The target is a PD-(D/E)XK endonuclease-like domain-containing protein from Candidatus Hadarchaeia.

Target sequence: MKTISISVTELQSVLDCPLCFWLAERIGPAPSIIAGITSQMDSVIKGYMKKFIGKSELPRWFPVNGKFLDVGQTLTATDPRSGVTLRGKLDALILTPDGKYHIIDYKTGRPQPQIPQYYQMQLDGYAYLLESNGYKPVAGGYLLYFTPEPGDISEKCFPFKITAVPARTNPNRVLPVLARARKILEQETPPPRSEDCEMCIWLEQVGRALTK

Starting minibinder sequence: SKIEKLIEVFEEQGFYDDSYGFAELVELVKKAKDTDDPEARKEIMEQLDEQAGFVLRMLDLLFK

Folding the sequences together gives this model.
């Protein structure tokens, strides 16, 4: 049986469009041109949060109080039924005094009225990885949004607002997605796209035009 | 070249929509059409080579 390893960030794409998922796994990441403040902000947030590792006295604005754990390593877990290995690296993990683990995931956009399915699946994947590696029980987590705030740019500083959005987790939701991922990636030829995948439709139109 | 054919196809059929992780490619194609200065255009075409290559590899898998 071929070894298959996928990242937590790919889980939702397995459901959204099999062709996008298949292409991304075969070609690898798109080349990127780093531009603008959003690409740098992830590094700044992670750098600031590192100073809390090992500490139990957290800022008052943290959504949960507990010990800030060191989770800088990539976690892996293999589902024995599908033989698929999931991998991922958490942003932060808090252990509360009641012995429960809380996922903290940093976001650089604005909070949405409903948690996007992509983010929810990512949190479920983290819960699966944590419990498979002995970090249990997982109580859920928070999406911690860092949003640019309109305001006066004084002292050469630009303000950001921090908003914590609580989220439930369900690691069992991950298992059928892993099985589906194996089925897709075992295909040597492209799987069918989803009917409404705009990226794949665009690619098909460009490809047909190039071969005329 | 394949890249110049891609530019031609974009011009003829209007594939200038900002499409899902290909925004850099679309922006570079637009700049290439709007830039007359040979040195500025050369720099644009070099950046295009990287971005278009990725898309062309995806298309090779789809249309083989």

Every structure and outcome below reflects a computational prediction of the interface, and none is a laboratory measurement.

## Design 1: L56F

L56F, applied to the starting binder, yields a tighter predicted binder of the target. In binder helix 3, L56 only grazes target L210, whereas F56 packs against it. The larger ring probably reaches a hydrophobic surface that leucine leaves mostly uncovered. Binder Q51 loses its hydrogen bond to the backbone of target P31, but the design still comes out ahead and becomes the incumbent.

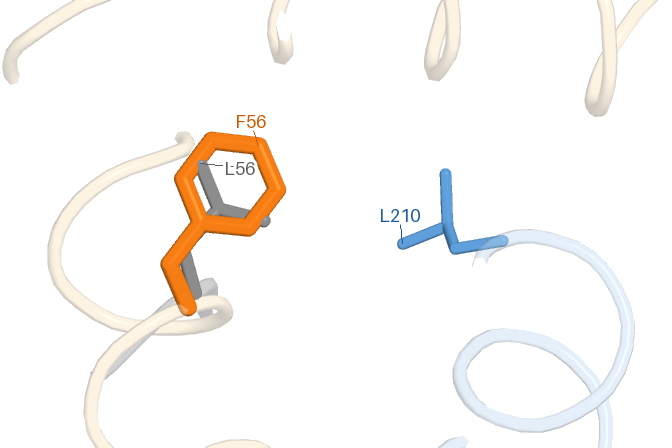
L56F beside target L210, with the old side chain in gray, the new one in orange and the target in blue. In every panel, a dashed line is a polar contact in that particular model; some don't hold up in repeat predictions, and the text doesn't count them.

## Design 2: E27S

E27S is evaluated for its effect on binding, and the predicted effect is neutral. Neither glutamate nor serine at this position in binder helix 2 keeps a consistent contact with the target, which likely explains why removing the charge matters little. The incumbent is retained.

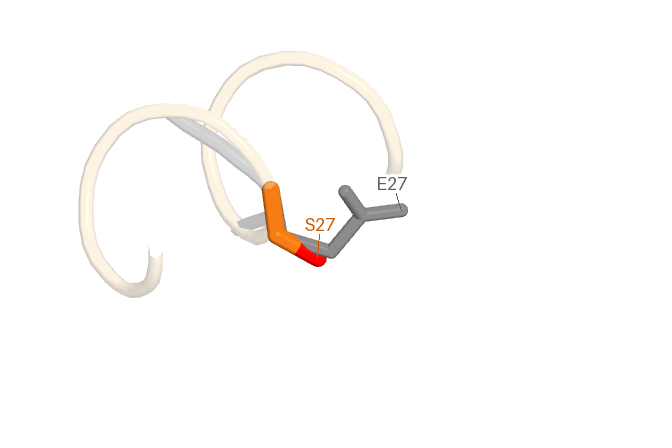
E27S on the binder, with no target residue near enough to be drawn.

## Design 3: F15D+Y20E

With F15D+Y20E, predicted binding drops. In the binder loop after helix 1, F15 lies against target W202, Q205, V206 and A209, while D15 makes no lasting contact. Binder Y20 rests on target E198, M199 and W202, and E20 instead brings a negative charge close to E198. Lost aromatic packing and charge repulsion are both plausible costs, but this pair cannot separate them. Neither mutation is kept.

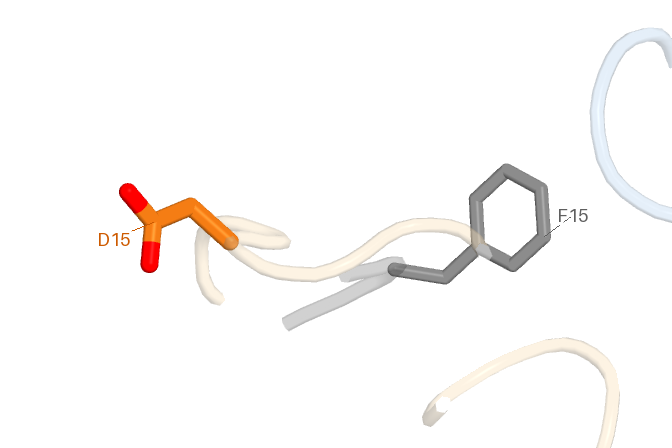
F15D, with the old binder superposed on the new pose and no target residue close enough to show.

## Design 4: F15Y+L62W

F15Y+L62W, applied to the incumbent, is predicted to yield a much looser binder. The variant cannot be placed reliably on the target, so its contacts are unknown. In the incumbent, F15 covers the target helix around V206, and L62 in binder helix 3 meets target L19 and P190. The added hydroxyl may be hard to bury, or the indole may be too large for the leucine's site. The incumbent stands.

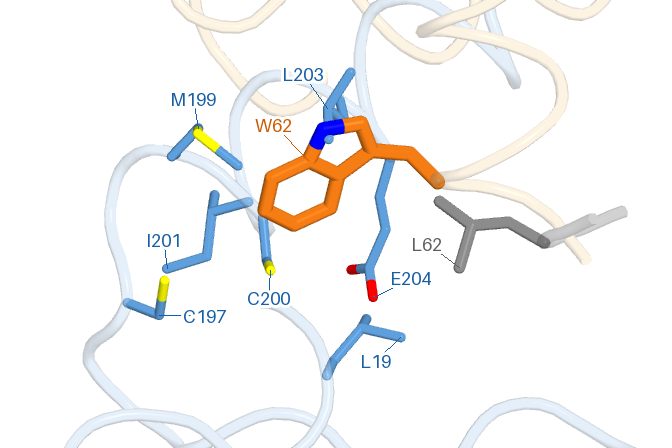
L62W, overlaid on the incumbent's pose, among target residues including L19, M199, C200, L203 and E204.

## Design 5: R57F+F63T

For R57F+F63T, the computed effect on binding is strongly unfavorable. Both positions lie in binder helix 3, where R57 contacts target I27 and F63 lies across target E204, G207 and R208. Glycine leaves room on a helix surface for a flat ring, which threonine would replace poorly. However, no dependable complex emerges, and the loss of arginine could matter as much. Both mutations are discarded.

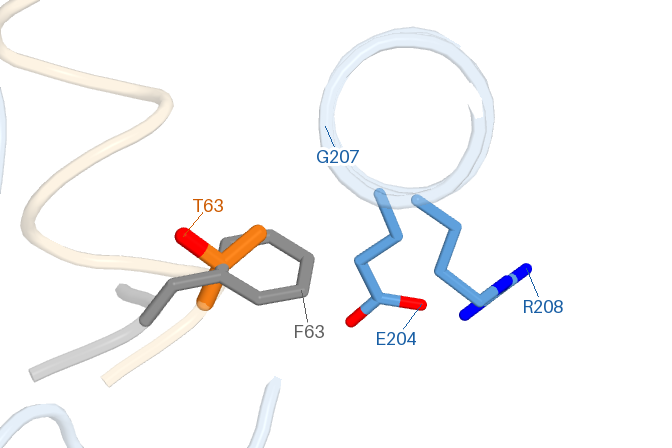
F63T, overlaid on the incumbent's pose, with target E204, G207 and R208.

## Design 6: F15N+Y20E

With F15N+Y20E, modelled binding falls sharply. Neither new loop residue holds on to the target, so the packing that binder F15 and Y20 provide between target E198 and A209 disappears. Binder Y16 and V55 gain contact with target W202 without making up the loss. Together with design 3, this suggests that a small polar residue serves binder position 15 poorly, charged or not, although Y20E accompanies both. The incumbent is unchanged.

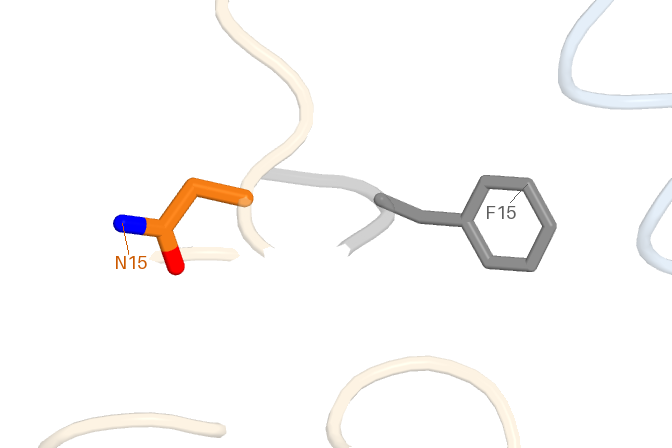
F15N, with the old binder superposed on the new pose and no target residue within drawing range.

## Design 7: Y20D+L61S

Y20D+L61S yields a binder expected to be looser than the incumbent. L61, near the end of binder helix 3, nestles against target W22, L23, R26 and I27, while serine only brushes this largely hydrophobic patch. In the binder loop, D20 replaces ring packing with a carboxylate near target E198. Either change could account for the decline, and neither is carried forward.

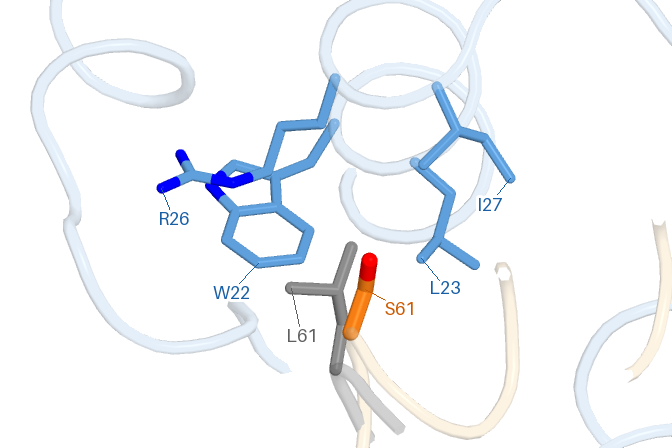
L61S facing target W22, L23, R26 and I27.

## Design 8: F10Y+L59M

F10Y+L59M is evaluated next, and the prediction for binding is strongly unfavorable. In binder helix 1, F10 touches target W202 and V206, whereas Y10 keeps only W202. In helix 3, binder L59 contacts target L203 and G207, and M59 shifts to V206 and L210. A hydroxyl in nonpolar surroundings or the rearranged packing may be responsible, but the contacts do not clearly explain so large a loss. The incumbent remains.

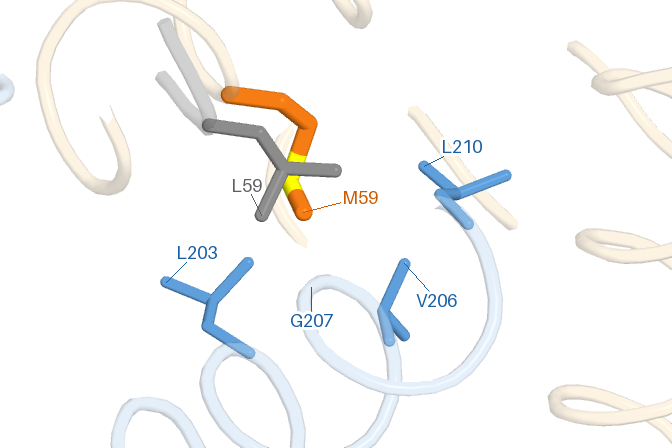
L59M alongside target L203, V206, G207 and L210.

## Design 9: F10L+Y20E

With F10L+Y20E, predicted binding holds steady. Binder L10 keeps the contact with target W202 but not V206, and binder E20 sits near the like charge of target E198. Binder S19 and V55 now reach target W202, and binder Q51 regains its hydrogen bond to the target P31 backbone, which may compensate. Y20E is thus tolerable in this setting, pointing toward position 15 as the likelier problem in designs 3 and 6. The pair is not adopted.

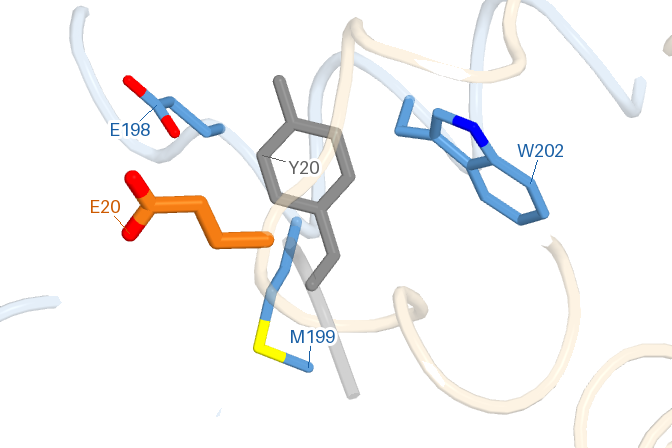
Y20E next to target E198, M199 and W202.

## Design 10: F15L+L59W

F15L+L59W, applied to the incumbent, yields a much tighter predicted binder. Where binder L59 touches target L203 and G207, W59 packs against G207 and L210 and forms hydrogen bonds to the G207 backbone and to T211. An indole offers both a broad nonpolar face and an NH donor, which plausibly suits the end of this target helix. Binder L15 covers less than phenylalanine but, unlike aspartate or asparagine, stays on target Q205 and V206.

Elsewhere, binder F22 gains contact with target P31, binder F54 reaches target L203, and binder R57 forms a hydrogen bond to the target I27 backbone. The gain belongs to the pair, and both mutations join L56F in the new incumbent.

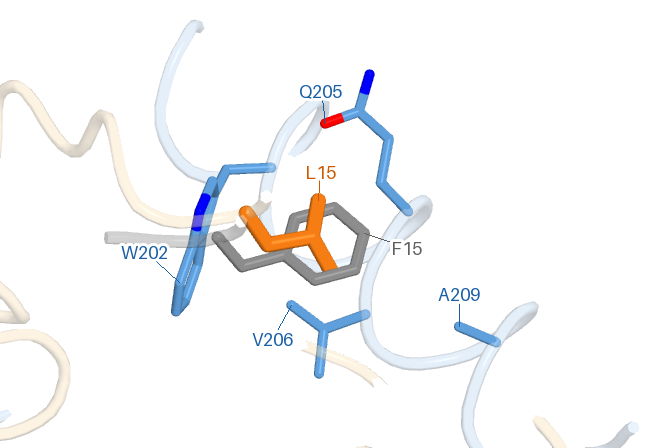
F15L with target W202, Q205, V206 and A209.

## Design 11: E24A

For E24A, the computed effect on binding is neutral. E24 in binder helix 2 leans on I33 in a target loop, and the shorter alanine gives up that contact. The interaction therefore appears to contribute little. The incumbent keeps E24.

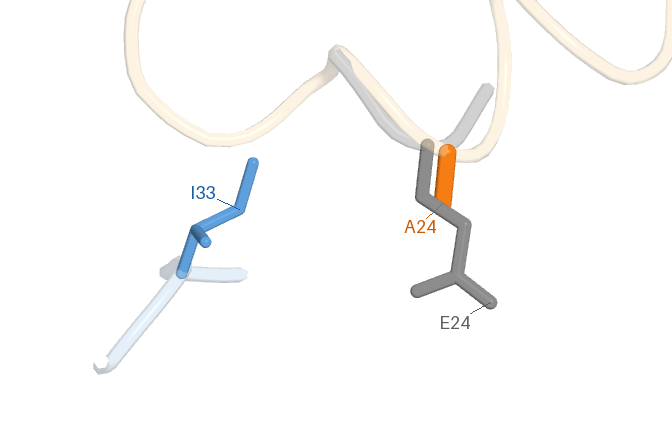
E24A near target I33.

## Design 12: E24Q+W59L

With E24Q+W59L, predicted binding drops steeply. Binder Q24 preserves the contact with target I33. Binder L59 returns to target L203 and G207, giving up the tryptophan's hydrogen bonds and its packing against target L210. Because position 24 tolerates even alanine, the reversion is the more probable cause, although it is not tested alone. The incumbent keeps both E24 and W59.

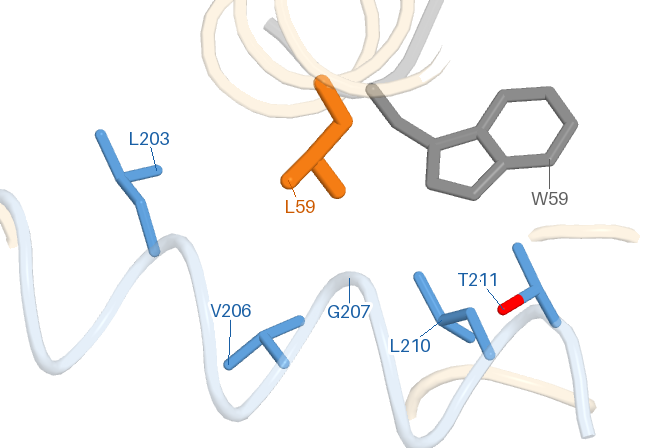
W59L beside target L203, V206, G207, L210 and T211.

## Design 13: D17Y+R57V

D17Y+R57V is predicted to yield a far looser binder, with no well-defined placement on the target. In the incumbent, loop residue D17 only skims target W202, while R57 packs against target I27 and hydrogen-bonds to its backbone. Valine is short, lacks a side-chain donor and is less suited to a helix. Design 5 also removes R57 and fares similarly, which hints that the arginine matters, but each design carries another mutation. The pair is rejected.

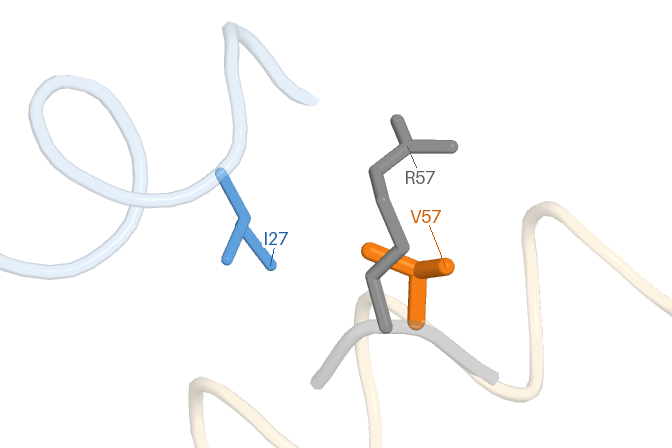
R57V, overlaid on the incumbent's pose, with target I27.

## Design 14: L48I+F54Y

L48I+F54Y is evaluated for binding, and the prediction is strongly unfavorable. Both residues belong to binder helix 3. L48 has no persistent target contact, whereas F54 sits among target I27, P29, A30, P31 and L203. The variant gives no trustworthy binding geometry to inspect. A β-branched isoleucine might disturb the binder's fold, or the tyrosine hydroxyl might fit the site poorly. Neither mutation is retained.

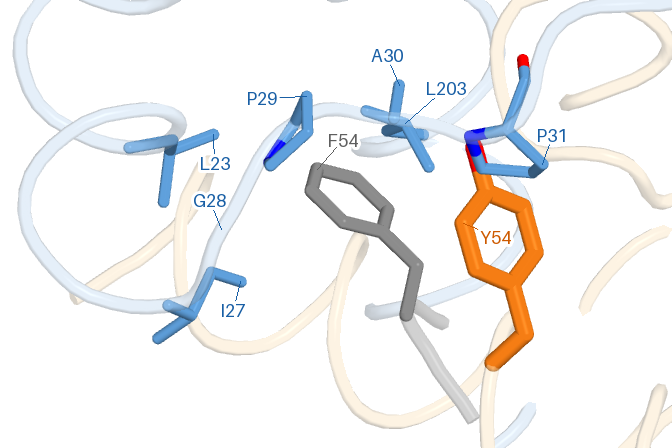
F54Y, overlaid on the incumbent's pose, with target residues including I27, P29, A30, P31 and L203.

## Design 15: F54Y

With F54Y alone, modelled binding is essentially unchanged. Binder Y54 contacts target I27, P29, A30, P31 and L203 just as phenylalanine does, so the site appears to accommodate the hydroxyl. The loss in design 14 therefore traces to L48I, alone or in combination, possibly through the binder's internal packing. The incumbent keeps F54.

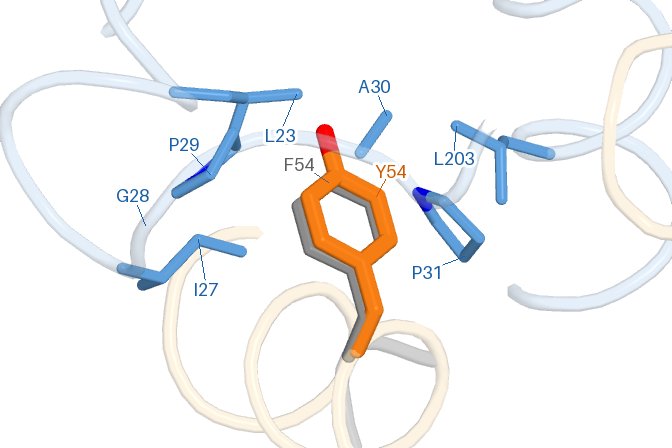
F54Y among target L23, I27, G28, P29, A30, P31 and L203.

## Design 16: D17N+L61V

D17N+L61V yields a binder predicted to be equivalent to the incumbent. Binder N17, like D17, makes only glancing contact with target W202. Binder V61 stays on target W22 and exchanges R26 for I27. Binder L62 gains target L19, while binder W59 loses its hydrogen bond to the target G207 backbone. A smaller hydrophobic residue seems adequate at position 61, and that hydrogen bond may be dispensable. The incumbent is not replaced.

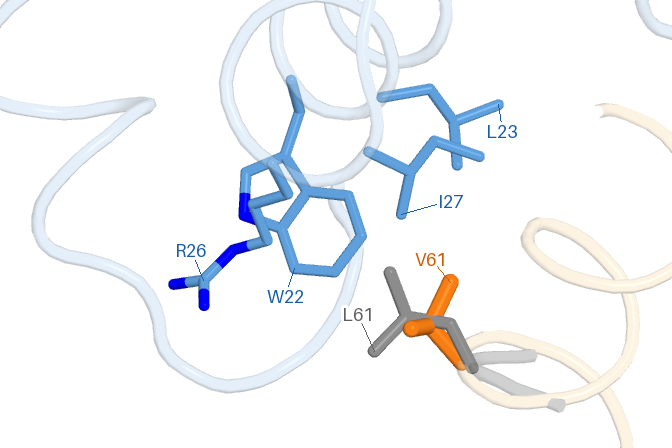
L61V facing target W22, L23, R26 and I27.

## Design 17: L6R

For L6R, the predicted effect on binding is strongly unfavorable. L6 in binder helix 1 rests against target L210, and the arginine variant has no reliable bound arrangement. A long, charged side chain probably fits badly in the nonpolar cluster around that leucine, and it may also upset packing between the binder's helices. The incumbent keeps L6.

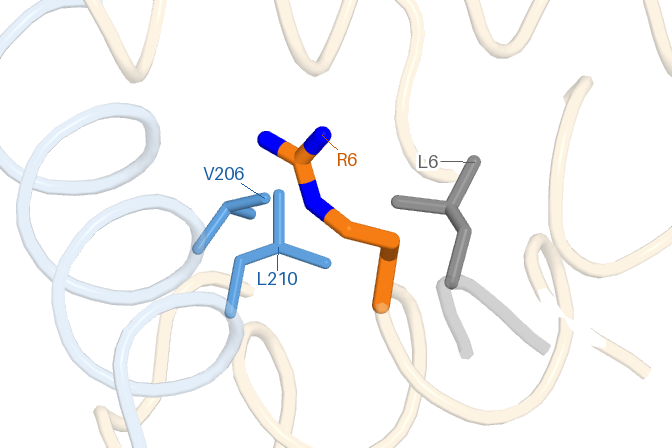
L6R, overlaid on the incumbent's pose, with target V206 and L210.

## Final design and target preferences

The best design overall is design 10, which carries F15L+L56F+L59W and is predicted to bind far better than the starting binder, with a confidently modelled interface.

Final sequence: SKIEKLIEVFEEQGLYDDSYGFAELVELVKKAKDTDDPEARKEIMEQLDEQAGFVFRMWDLLFK

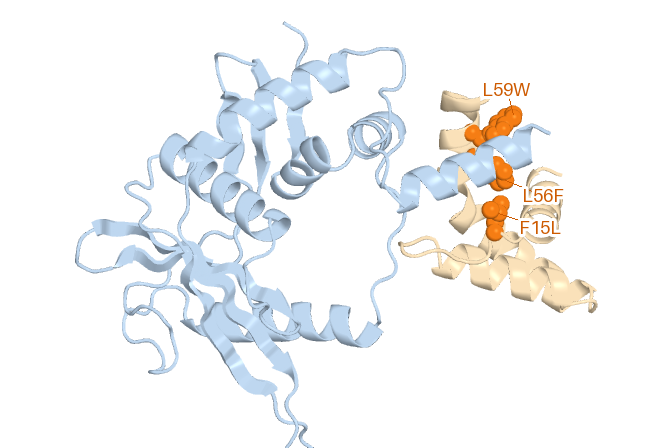
The final complex, with the target in pale blue, the binder in pale orange and the side chains from F15L+L56F+L59W as orange spheres.

The predictions favor broad hydrophobic coverage of the target helix from W202 to T211. Phenylalanine at binder position 56 reaches target L210 and is the only improvement shown in isolation. Tryptophan at binder position 59 appears to add packing and hydrogen bonding at the helix end. Binder L6, V9, F10, F22 and F63 complete this surface, together with a nonpolar residue, leucine or phenylalanine, at position 15.

Against target W22 to P31, the favored binders carry phenylalanine or tyrosine at position 54, arginine at 57, and leucine or valine at 61, with M58 and L62 alongside. Binder positions 24 and 27 tolerate small side chains, and glutamate at 20 is tolerated when paired with F10L, despite lying near target E198.

The predictions argue against arginine at binder position 6 and, on evidence from paired mutations, against small polar residues at 15, isoleucine at 48 and a return to leucine at 59. Tyrosine at 10 or 15, replacement of R57, methionine at 59, serine at 61, tryptophan at 62 and threonine at 63 also warrant caution, as do D17Y and Y20D, although their individual effects remain unresolved.